Editing an antibody Fv against a lactococcin 972 family bacteriocin

Our target is a lactococcin 972 family bacteriocin from Micrococcales: MNIRRTVAGVILALSLASSGGAAAMAASIVPAEGGVWNYGVSAGVHLYSDYFNQNKCHGTSTQNDWGSSSSPNVAANSWANNSQPTTKFQNNRAYYRVC

We start from this antibody Fv: VH: QVQLVQSGAEVKKPGASVKVSCKASGYTFTDHYLNWMRQAPGQGLEWMGWIHPYLGATKYADKFQGRVTFTLDTSISTAYMELSRLRSDDTAVYYCARYNPKEYAFDYWGQGTLVTVSS VL: DVVMTQSPLSLPVTLGQPASISCRSSQSLDFYDIGSYLHWYLQKPGQSPQLLIYKASNRFSGVPDRFSGSGSGTDFTLKISRVEAEDVGVYYCMQNIQEPYTFGQGTKLEIK

Predicted complex (target, then binder):
């Protein structure tokens, strides 16, 4: 039986005054499952989550007060990309997953 | 108190258009997007799409793409749904509903607007 | 599209007795650590739908505690511990994890 590993989200807590544009909140980390996970709010209006993993099938998702959005699962050595609109800096979340 | 009040019932001929209004009160109109649903007589609920009152962005379910348009007048806290090229199978009650991020659900609905399409 | 299947479609119940409604989805409605994007609505005769339960198990404000929801993944249940006359209507489950948002077929609850 294959067990999918499901994984971590990050709560992005932003104030309106501190998030005026693409540089307001951005992060790039190496998750425990490997790869590169990039997430944040760009241009003050897009919540994004992008995940690359060299070794595992993977995906990424976001959630905020306007809904949720997910990439499909993609094969190793590809980017999973996902973004959705945001108009608030509170309650923005980004997630990554491996298969 | 959150309230969504819709325009009255309409009778239309095939090929015409209908525009249903949804006036919101009791909350900050631009903080919540509105969804439109419909319900044919004796049948279940069908999602038609949403409109974002702050950004004006829209999403239409594929079934209605090209025939439905959502618009706003934020000065009077009112949303509109216009459905064109009406057919008899468009006869339904049309609802607007508020999305609330606390519940991640449609928490308040308008009273519904019956649109009857007949020759 | 996510297909939502309710069971039963018709539910005659004696006043004061429990009732149970099942909803099954064609794919998981679980979203990471947030919960299940499954909601229950009641449409009383001649009325618009009203929210009962959100995210599988949370009662909406003003909903009596005789209503409870449970489940995760693809299988969900709404229970009424003691049916009252005011509970008559059609119950719908709805998912909004994925567009298009979809509803179950509805379960018509009647007093027999």
């Amino acid at each position: 039986m294959n067990i999918r590993r499901t994984v971590a989200g990050v709560i992005l807590a932003l104030s309106l005054a501190s998030s005026g544009g693409a540089a307001a909140m951005a992060a790039s980390i190496v998750p425990a499952e490997g790869g590169v996970w990039n997430y944040g709010v760009s241009a003050g209006v897009h919540l994004y989550s992008d995940y690359f993993n060299q070794n595992k099938c993977h995906g990424t998702s976001t959630q905020n007060d306007w809904g949720s959005s997910s990439s499909p699962n993609v094969a190793a050595n590809s980017w999973a990309n996902n973004s959705q609109p945001t108009t608030k800096f509170q309650n923005n979340r980004a997630y990554y997953r491996v298969c | 108190q959150v309230q969504l009040v819709q325009s009255g019932a309409e009778v239309k001929k095939p090929g015409a258009s209908v525009k249903v209004s949804c006036k919101a009160s009791g909350y900050t109109f631009t903080d919540h997007y509105l969804n439109w649903m419909r319900q044919a007589p004796g049948q279940g609920l069908e999602w038609m799409g949403w409109i974002h009152p702050y950004l004006g962005a829209t999403k239409y379910a594929d079934k209605f793409q090209g025939r439905v348009t959502f618009t706003l007048d934020t000065s009077i806290s009112t949303a509109y749904m216009e459905l064109s090229r009406l057919r008899s199978d468009d006869t339904a009650v049309y609802y607007c509903a508020r999305y609330n991020p606390k519940e991640y659900a449609f928490d308040y609905w308008g009273q519904g607007t019956l649109v009857t399409v007949s020759s | 599209d996510v297909v939502m299947t309710q069971s039963p479609l018709s539910l005659p119940v004696t006043l004061g007795q429990p009732a149970s409604i099942s909803c099954r989805s064609s794919q998981s409605l679980d979203f990471y650590d947030i919960g299940s994007y499954l909601h229950w609505y009641l449409q009383k005769p001649g009325q618009s739908p009203q929210l009962l339960i959100y995210k599988a198990s949370n009662r909406f404000s003003g909903v009596p505690d005789r209503f409870s929801g449970s489940g995760s993944g693809t299988d969900f249940t709404l229970k009424i511990s003691r049916v009252e006359a005011e509970d008559v209507g059609v119950y719908y489950c709805m998912q909004n994890i994925q567009e298009p948002y979809t509803f179950g077929q509805g379960t018509k609850l009647e007093i027999k």

Every structure and binding effect I describe is computed, not measured.

Round one is L:I34S, and for this binder the edit is predicted to hinder binding. I number each chain sequentially, marking the antibody's heavy and light chains H: and L: and leaving target residues bare. L:I34, in CDR-L1, rests against Q63, and with serine the complex cannot be modelled reliably. Serine may be too short to keep that contact. The starting design remains our baseline, the best so far.

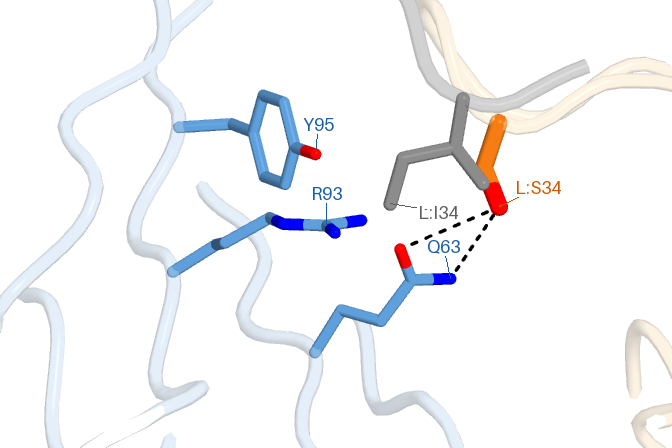
Here is L:I34S, with the old side chain gray, the new one orange, and target residues Q63, R93 and Y95 blue. These views use one predicted model apiece and draw its polar contacts as dashes; the discussion ignores those that don't recur across predictions.

In round two, where H:P101K is made, predicted affinity climbs. The CDR-H3 proline lies against D65; lysine keeps that contact and hydrogen-bonds to the D65 backbone. CDR-H2 gains packing against W66 and P85, although H:Y33 loses its hydrogen bond to W66 and L:D33 its polar links to R93 and Y95. A flexible, positive side chain plausibly suits this acidic spot on the target's loop. The lysine joins the baseline.

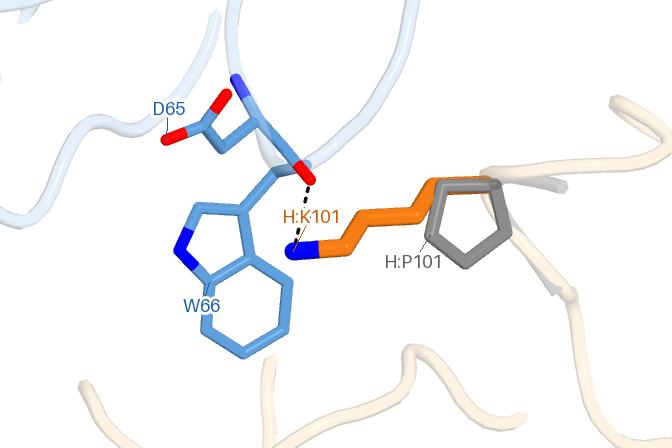
H:P101K is shown with target D65 and W66, the old binder laid onto the new pose.

Round three pairs L:D33L with L:Y37Q, and this variant's predicted affinity sinks far below the baseline. In CDR-L1, L:D33 only grazes Y95, while L:Y37 both presses against S68 and hydrogen-bonds to it. The variant has no dependable pose to inspect. Losing either the ring or the charge could matter, and we keep neither edit.

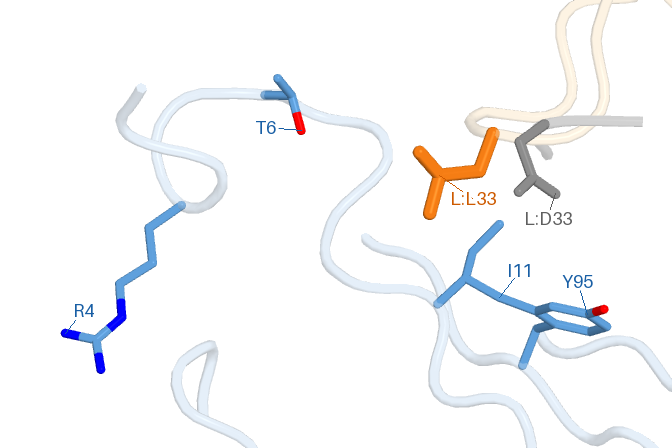
This is L:D33L with target R4, T6, I11 and Y95.

Round four brings H:H52V and L:D33W, and the way I read the prediction, the pair is a large loss for binding. Valine in CDR-H2 keeps histidine's contacts with W66 and P85, and tryptophan meets Y95 more fully than aspartate does. But the pose shifts, and H:Y104 loses its hydrogen bond to Q63. Perhaps the altered side-chain sizes unseat the antibody. The baseline stands.

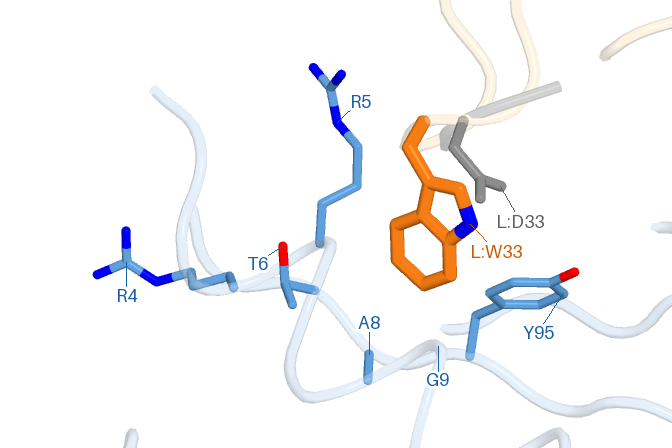
L:D33W appears with target residues including R4, R5 and Y95.

A quick pass on round five, H:A57S with L:I97V: the pair seems to help predicted binding. Position H:57 in CDR-H2 just brushes P85 before and after, and L:97 in CDR-L3 does the same with S70. The contacts don't explain the gain or tell us which edit earns it. Both go into the baseline.

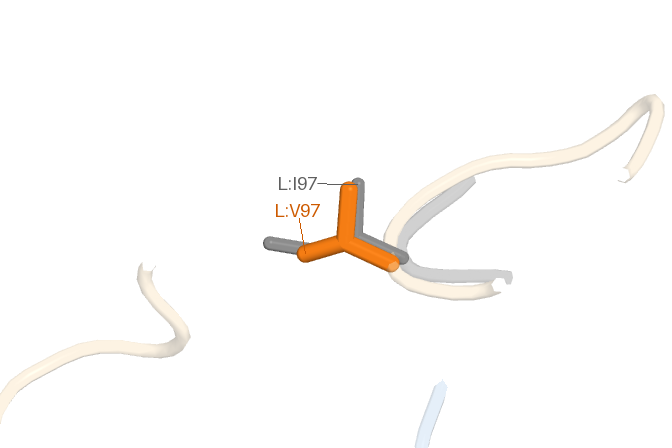
Here is L:I97V, with no target residue close enough to draw.

If we make H:S57E, L:I34D and L:Y37F in round six, binding is expected to be better. Glutamate reaches the target's H46, packing and hydrogen-bonding there, where serine only skims P85. Aspartate turns isoleucine's now faint contact with Q63 into a hydrogen bond. Phenylalanine stays against S68 but gives up tyrosine's hydrogen bond. Carboxylates are good acceptors for histidine and glutamine donors, which may explain the gain, though no edit is isolated. We carry all three forward.

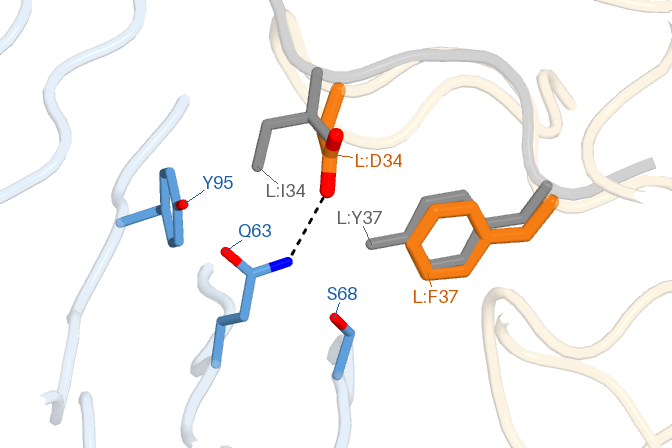
L:Y37F and L:I34D are drawn with target Q63, S68 and Y95.

Round seven is L:F31P, which for this binder is predicted to hinder binding severely. The CDR-L1 phenylalanine lies across S61, Q63, S68 and Y95 on the target's strands. Proline meets R97 instead, the pose moves, and L:D34 loses its hydrogen bond to Q63. I suspect proline cannot cover that surface, and it may also distort the loop. We keep phenylalanine.

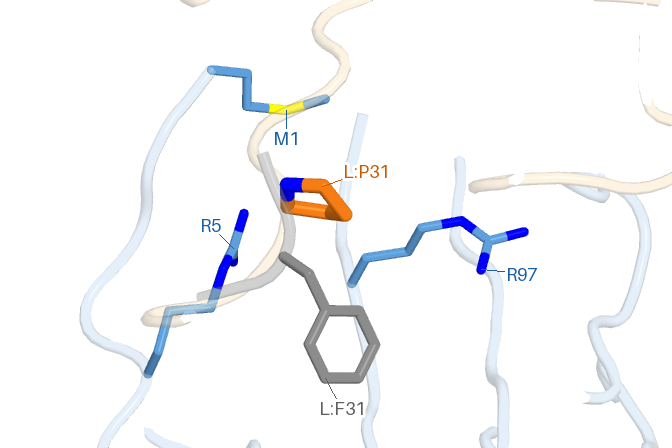
L:F31P is shown with target M1, R5 and R97, the old binder laid onto the new pose.

In round eight, where H:Y33I, L:F31H and L:V97L are made, computed affinity falls steeply. In the baseline, H:Y33 of CDR-H1 leans on W66, L:F31 covers the strands, and L:V97 grazes S70. The variant cannot be placed with confidence. Removing one aromatic ring and making another smaller and more polar could weaken both patches, but I can't apportion the blame. All three are dropped.

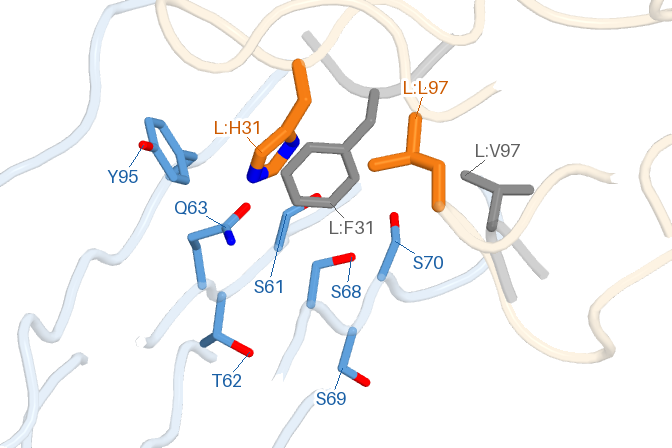
Here are L:F31H and L:V97L, with target residues including S61, Q63, S68, S70 and Y95.

Round nine's H:Y33F variant has a predicted affinity far below the baseline. Only a hydroxyl goes, and the ring still meets W66 and adds P85. Yet H:P53, H:Y54 and H:K101 all lose their packing against W66, even as H:Y99 gains some and H:K101 forms a salt bridge with D65. The hydroxyl has no hydrogen bond to the target in the baseline, so its role may be to organize the residues around W66. Tyrosine stays.

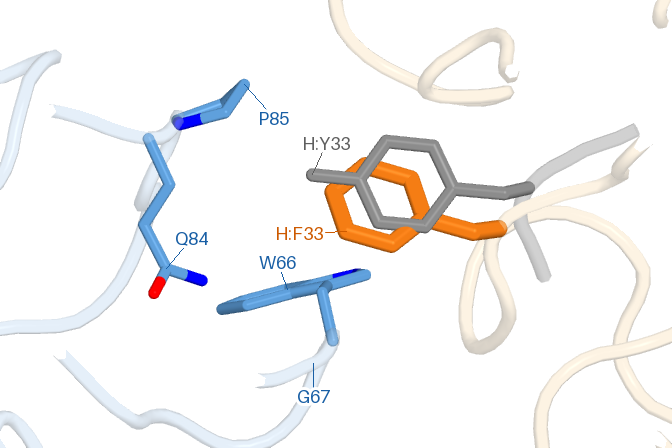
H:Y33F appears with target W66, G67, Q84 and P85.

Round ten combines H:L55T, H:Y99R and L:Q98G, and as I see it, they are a large predicted loss for binding. Threonine in CDR-H2 only skims P85 and T87, where leucine sits snugly. Arginine in CDR-H3 trades tyrosine's packing at G67 for a hydrogen bond to the S68 backbone. Glycine in CDR-L3 gives up glutamine's contact with P72. The new hydrogen bond apparently cannot repay the lost packing, and the baseline is unchanged.

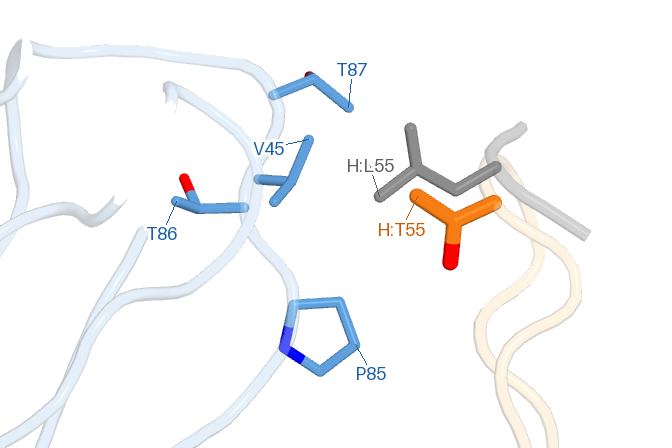
This is H:L55T with target V45, P85, T86 and T87.

A quick pass on round eleven, L:F37E with L:Q98R: the pair seems to hurt modelled binding. Glutamate hydrogen-bonds to S68 but lacks the ring's packing there. Arginine leaves P72 and brings its positive charge close to the target's R97. Repulsion, the missing ring, or both could be responsible, and we take neither edit.

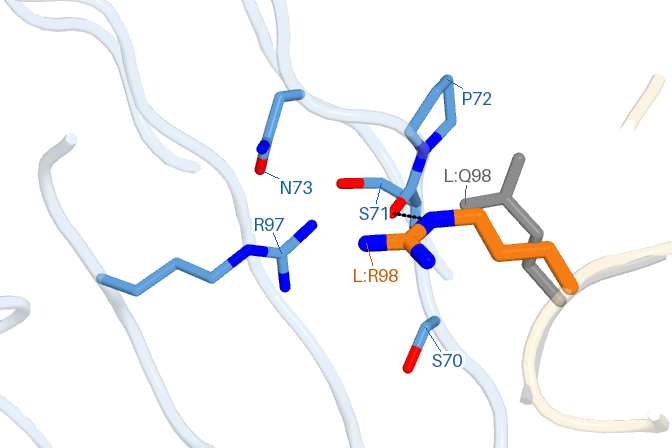
L:Q98R is drawn with target residues including S70, P72 and R97.

If we make L:Y32I and L:Q98W in round twelve, binding is expected to be far poorer. L:Y32 in CDR-L1 hydrogen-bonds to S61 and R97 and nestles against both, as well as Y95. Isoleucine, with neither ring nor hydroxyl, merely brushes R4. The pose shifts, and tryptophan lands on T60, S61 and R97 rather than P72. It seems a poor stand-in for tyrosine there, though either edit could drive the loss. The baseline holds.

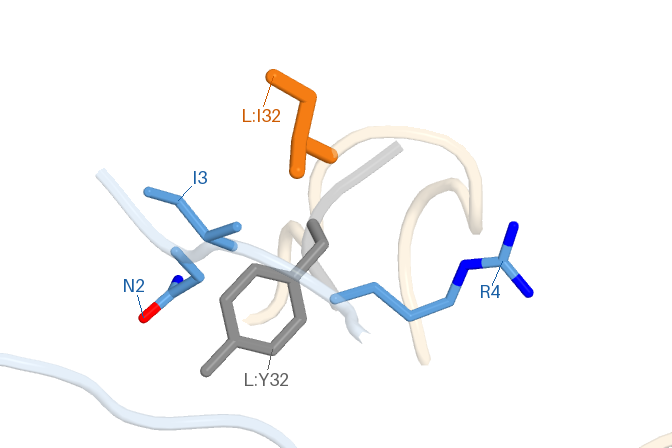
L:Y32I is shown with target N2, I3 and R4, the old binder laid onto the new pose.

Round thirteen is H:Y54E with L:V97I, and for this binder the pair is predicted to be roughly binding-neutral. Glutamate in CDR-H2 lies against W66 and T87 as tyrosine does, and isoleucine, like valine, hardly reaches S70. So H:54 may not need a ring, unless the two edits offset each other. We stay with the baseline.

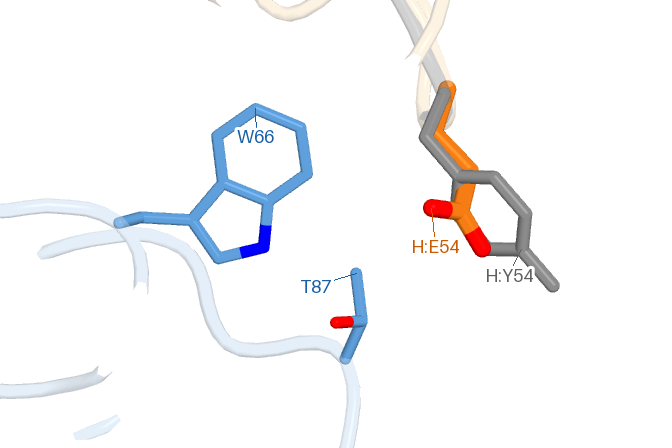
Here is H:Y54E with target W66 and T87.

In round fourteen, where H:D31E and H:K101Y are made, predicted affinity drops. Either acid at H:31 in CDR-H1 only grazes W66, and tyrosine keeps lysine's contacts with D65 and W66. The contacts alone don't explain this, though losing the positive charge beside D65 would fit with lysine's earlier advantage over proline. Neither edit is kept.

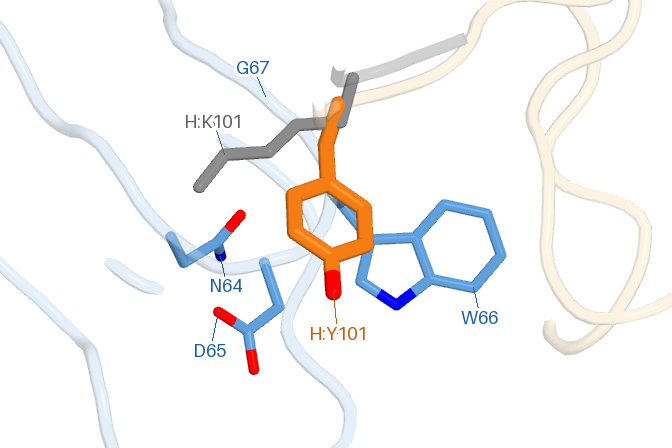
H:K101Y appears with target N64, D65, W66 and G67.

Round fifteen's L:V97S variant sinks far below the baseline in computed affinity. Valine scarcely contacts S70, whereas serine makes a backbone hydrogen bond to it, and CDR-H3 gains contacts with G67 and S68. These additions don't explain a loss. Possibly a branched, nonpolar side chain supports the shape of CDR-L3. Valine stays.

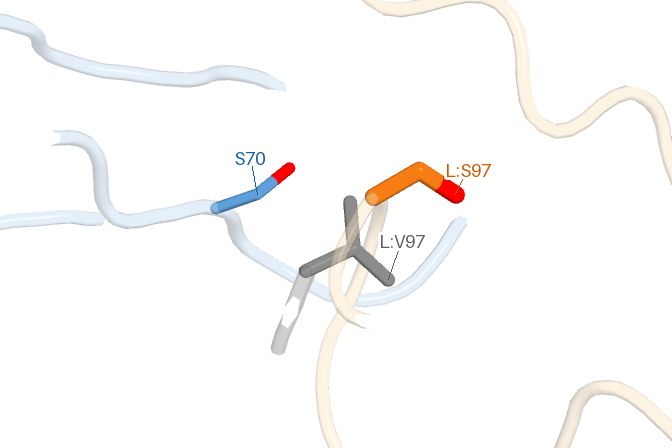
This is L:V97S with target S70.

The best design overall is the baseline from round six. It differs from the start by H:A57E, H:P101K, L:I34D, L:Y37F and L:I97V, and it is predicted to bind far better, with a confidently modelled interface.

Here is its sequence: VH: QVQLVQSGAEVKKPGASVKVSCKASGYTFTDHYLNWMRQAPGQGLEWMGWIHPYLGETKYADKFQGRVTFTLDTSISTAYMELSRLRSDDTAVYYCARYNKKEYAFDYWGQGTLVTVSS VL: DVVMTQSPLSLPVTLGQPASISCRSSQSLDFYDDGSFLHWYLQKPGQSPQLLIYKASNRFSGVPDRFSGSGSGTDFTLKISRVEAEDVGVYYCMQNVQEPYTFGQGTKLEIK

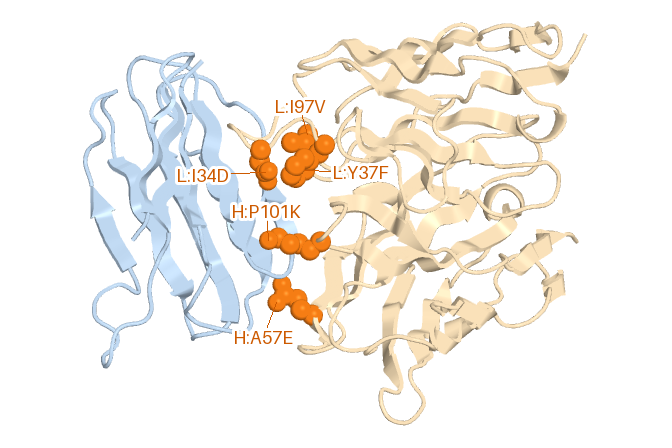
The whole final complex has the target in pale blue, the binder in pale orange, and the side chains changed from the start as orange spheres.

So what does this target want? The predictions favor a grip on two patches. Around the loops bearing W66 and P85, they favor tyrosine at H:33, hydroxyl included, and lysine at H:101 beside D65. H:H52, H:L55 and H:Y99 supply packing and H:E57 hydrogen-bonds to the target's H46, though those positions change only in combinations. H:54 appears more tolerant.

On the strands, the predictions favor the aromatics of CDR-L1, most clearly L:F31. Combined edits also support L:Y32 against S61 and R97, a ring at L:37 against S68, and aspartates at L:34, facing Q63, and L:33, which ends up salt-bridged to R4. At L:97, a branched nonpolar residue is preferred.

They argue against serine at L:34 or L:97, proline at L:31 and, more tentatively, a positive charge near R97. And they caution against trading packing for a hydrogen bond, since several variants gain one and still lose predicted affinity.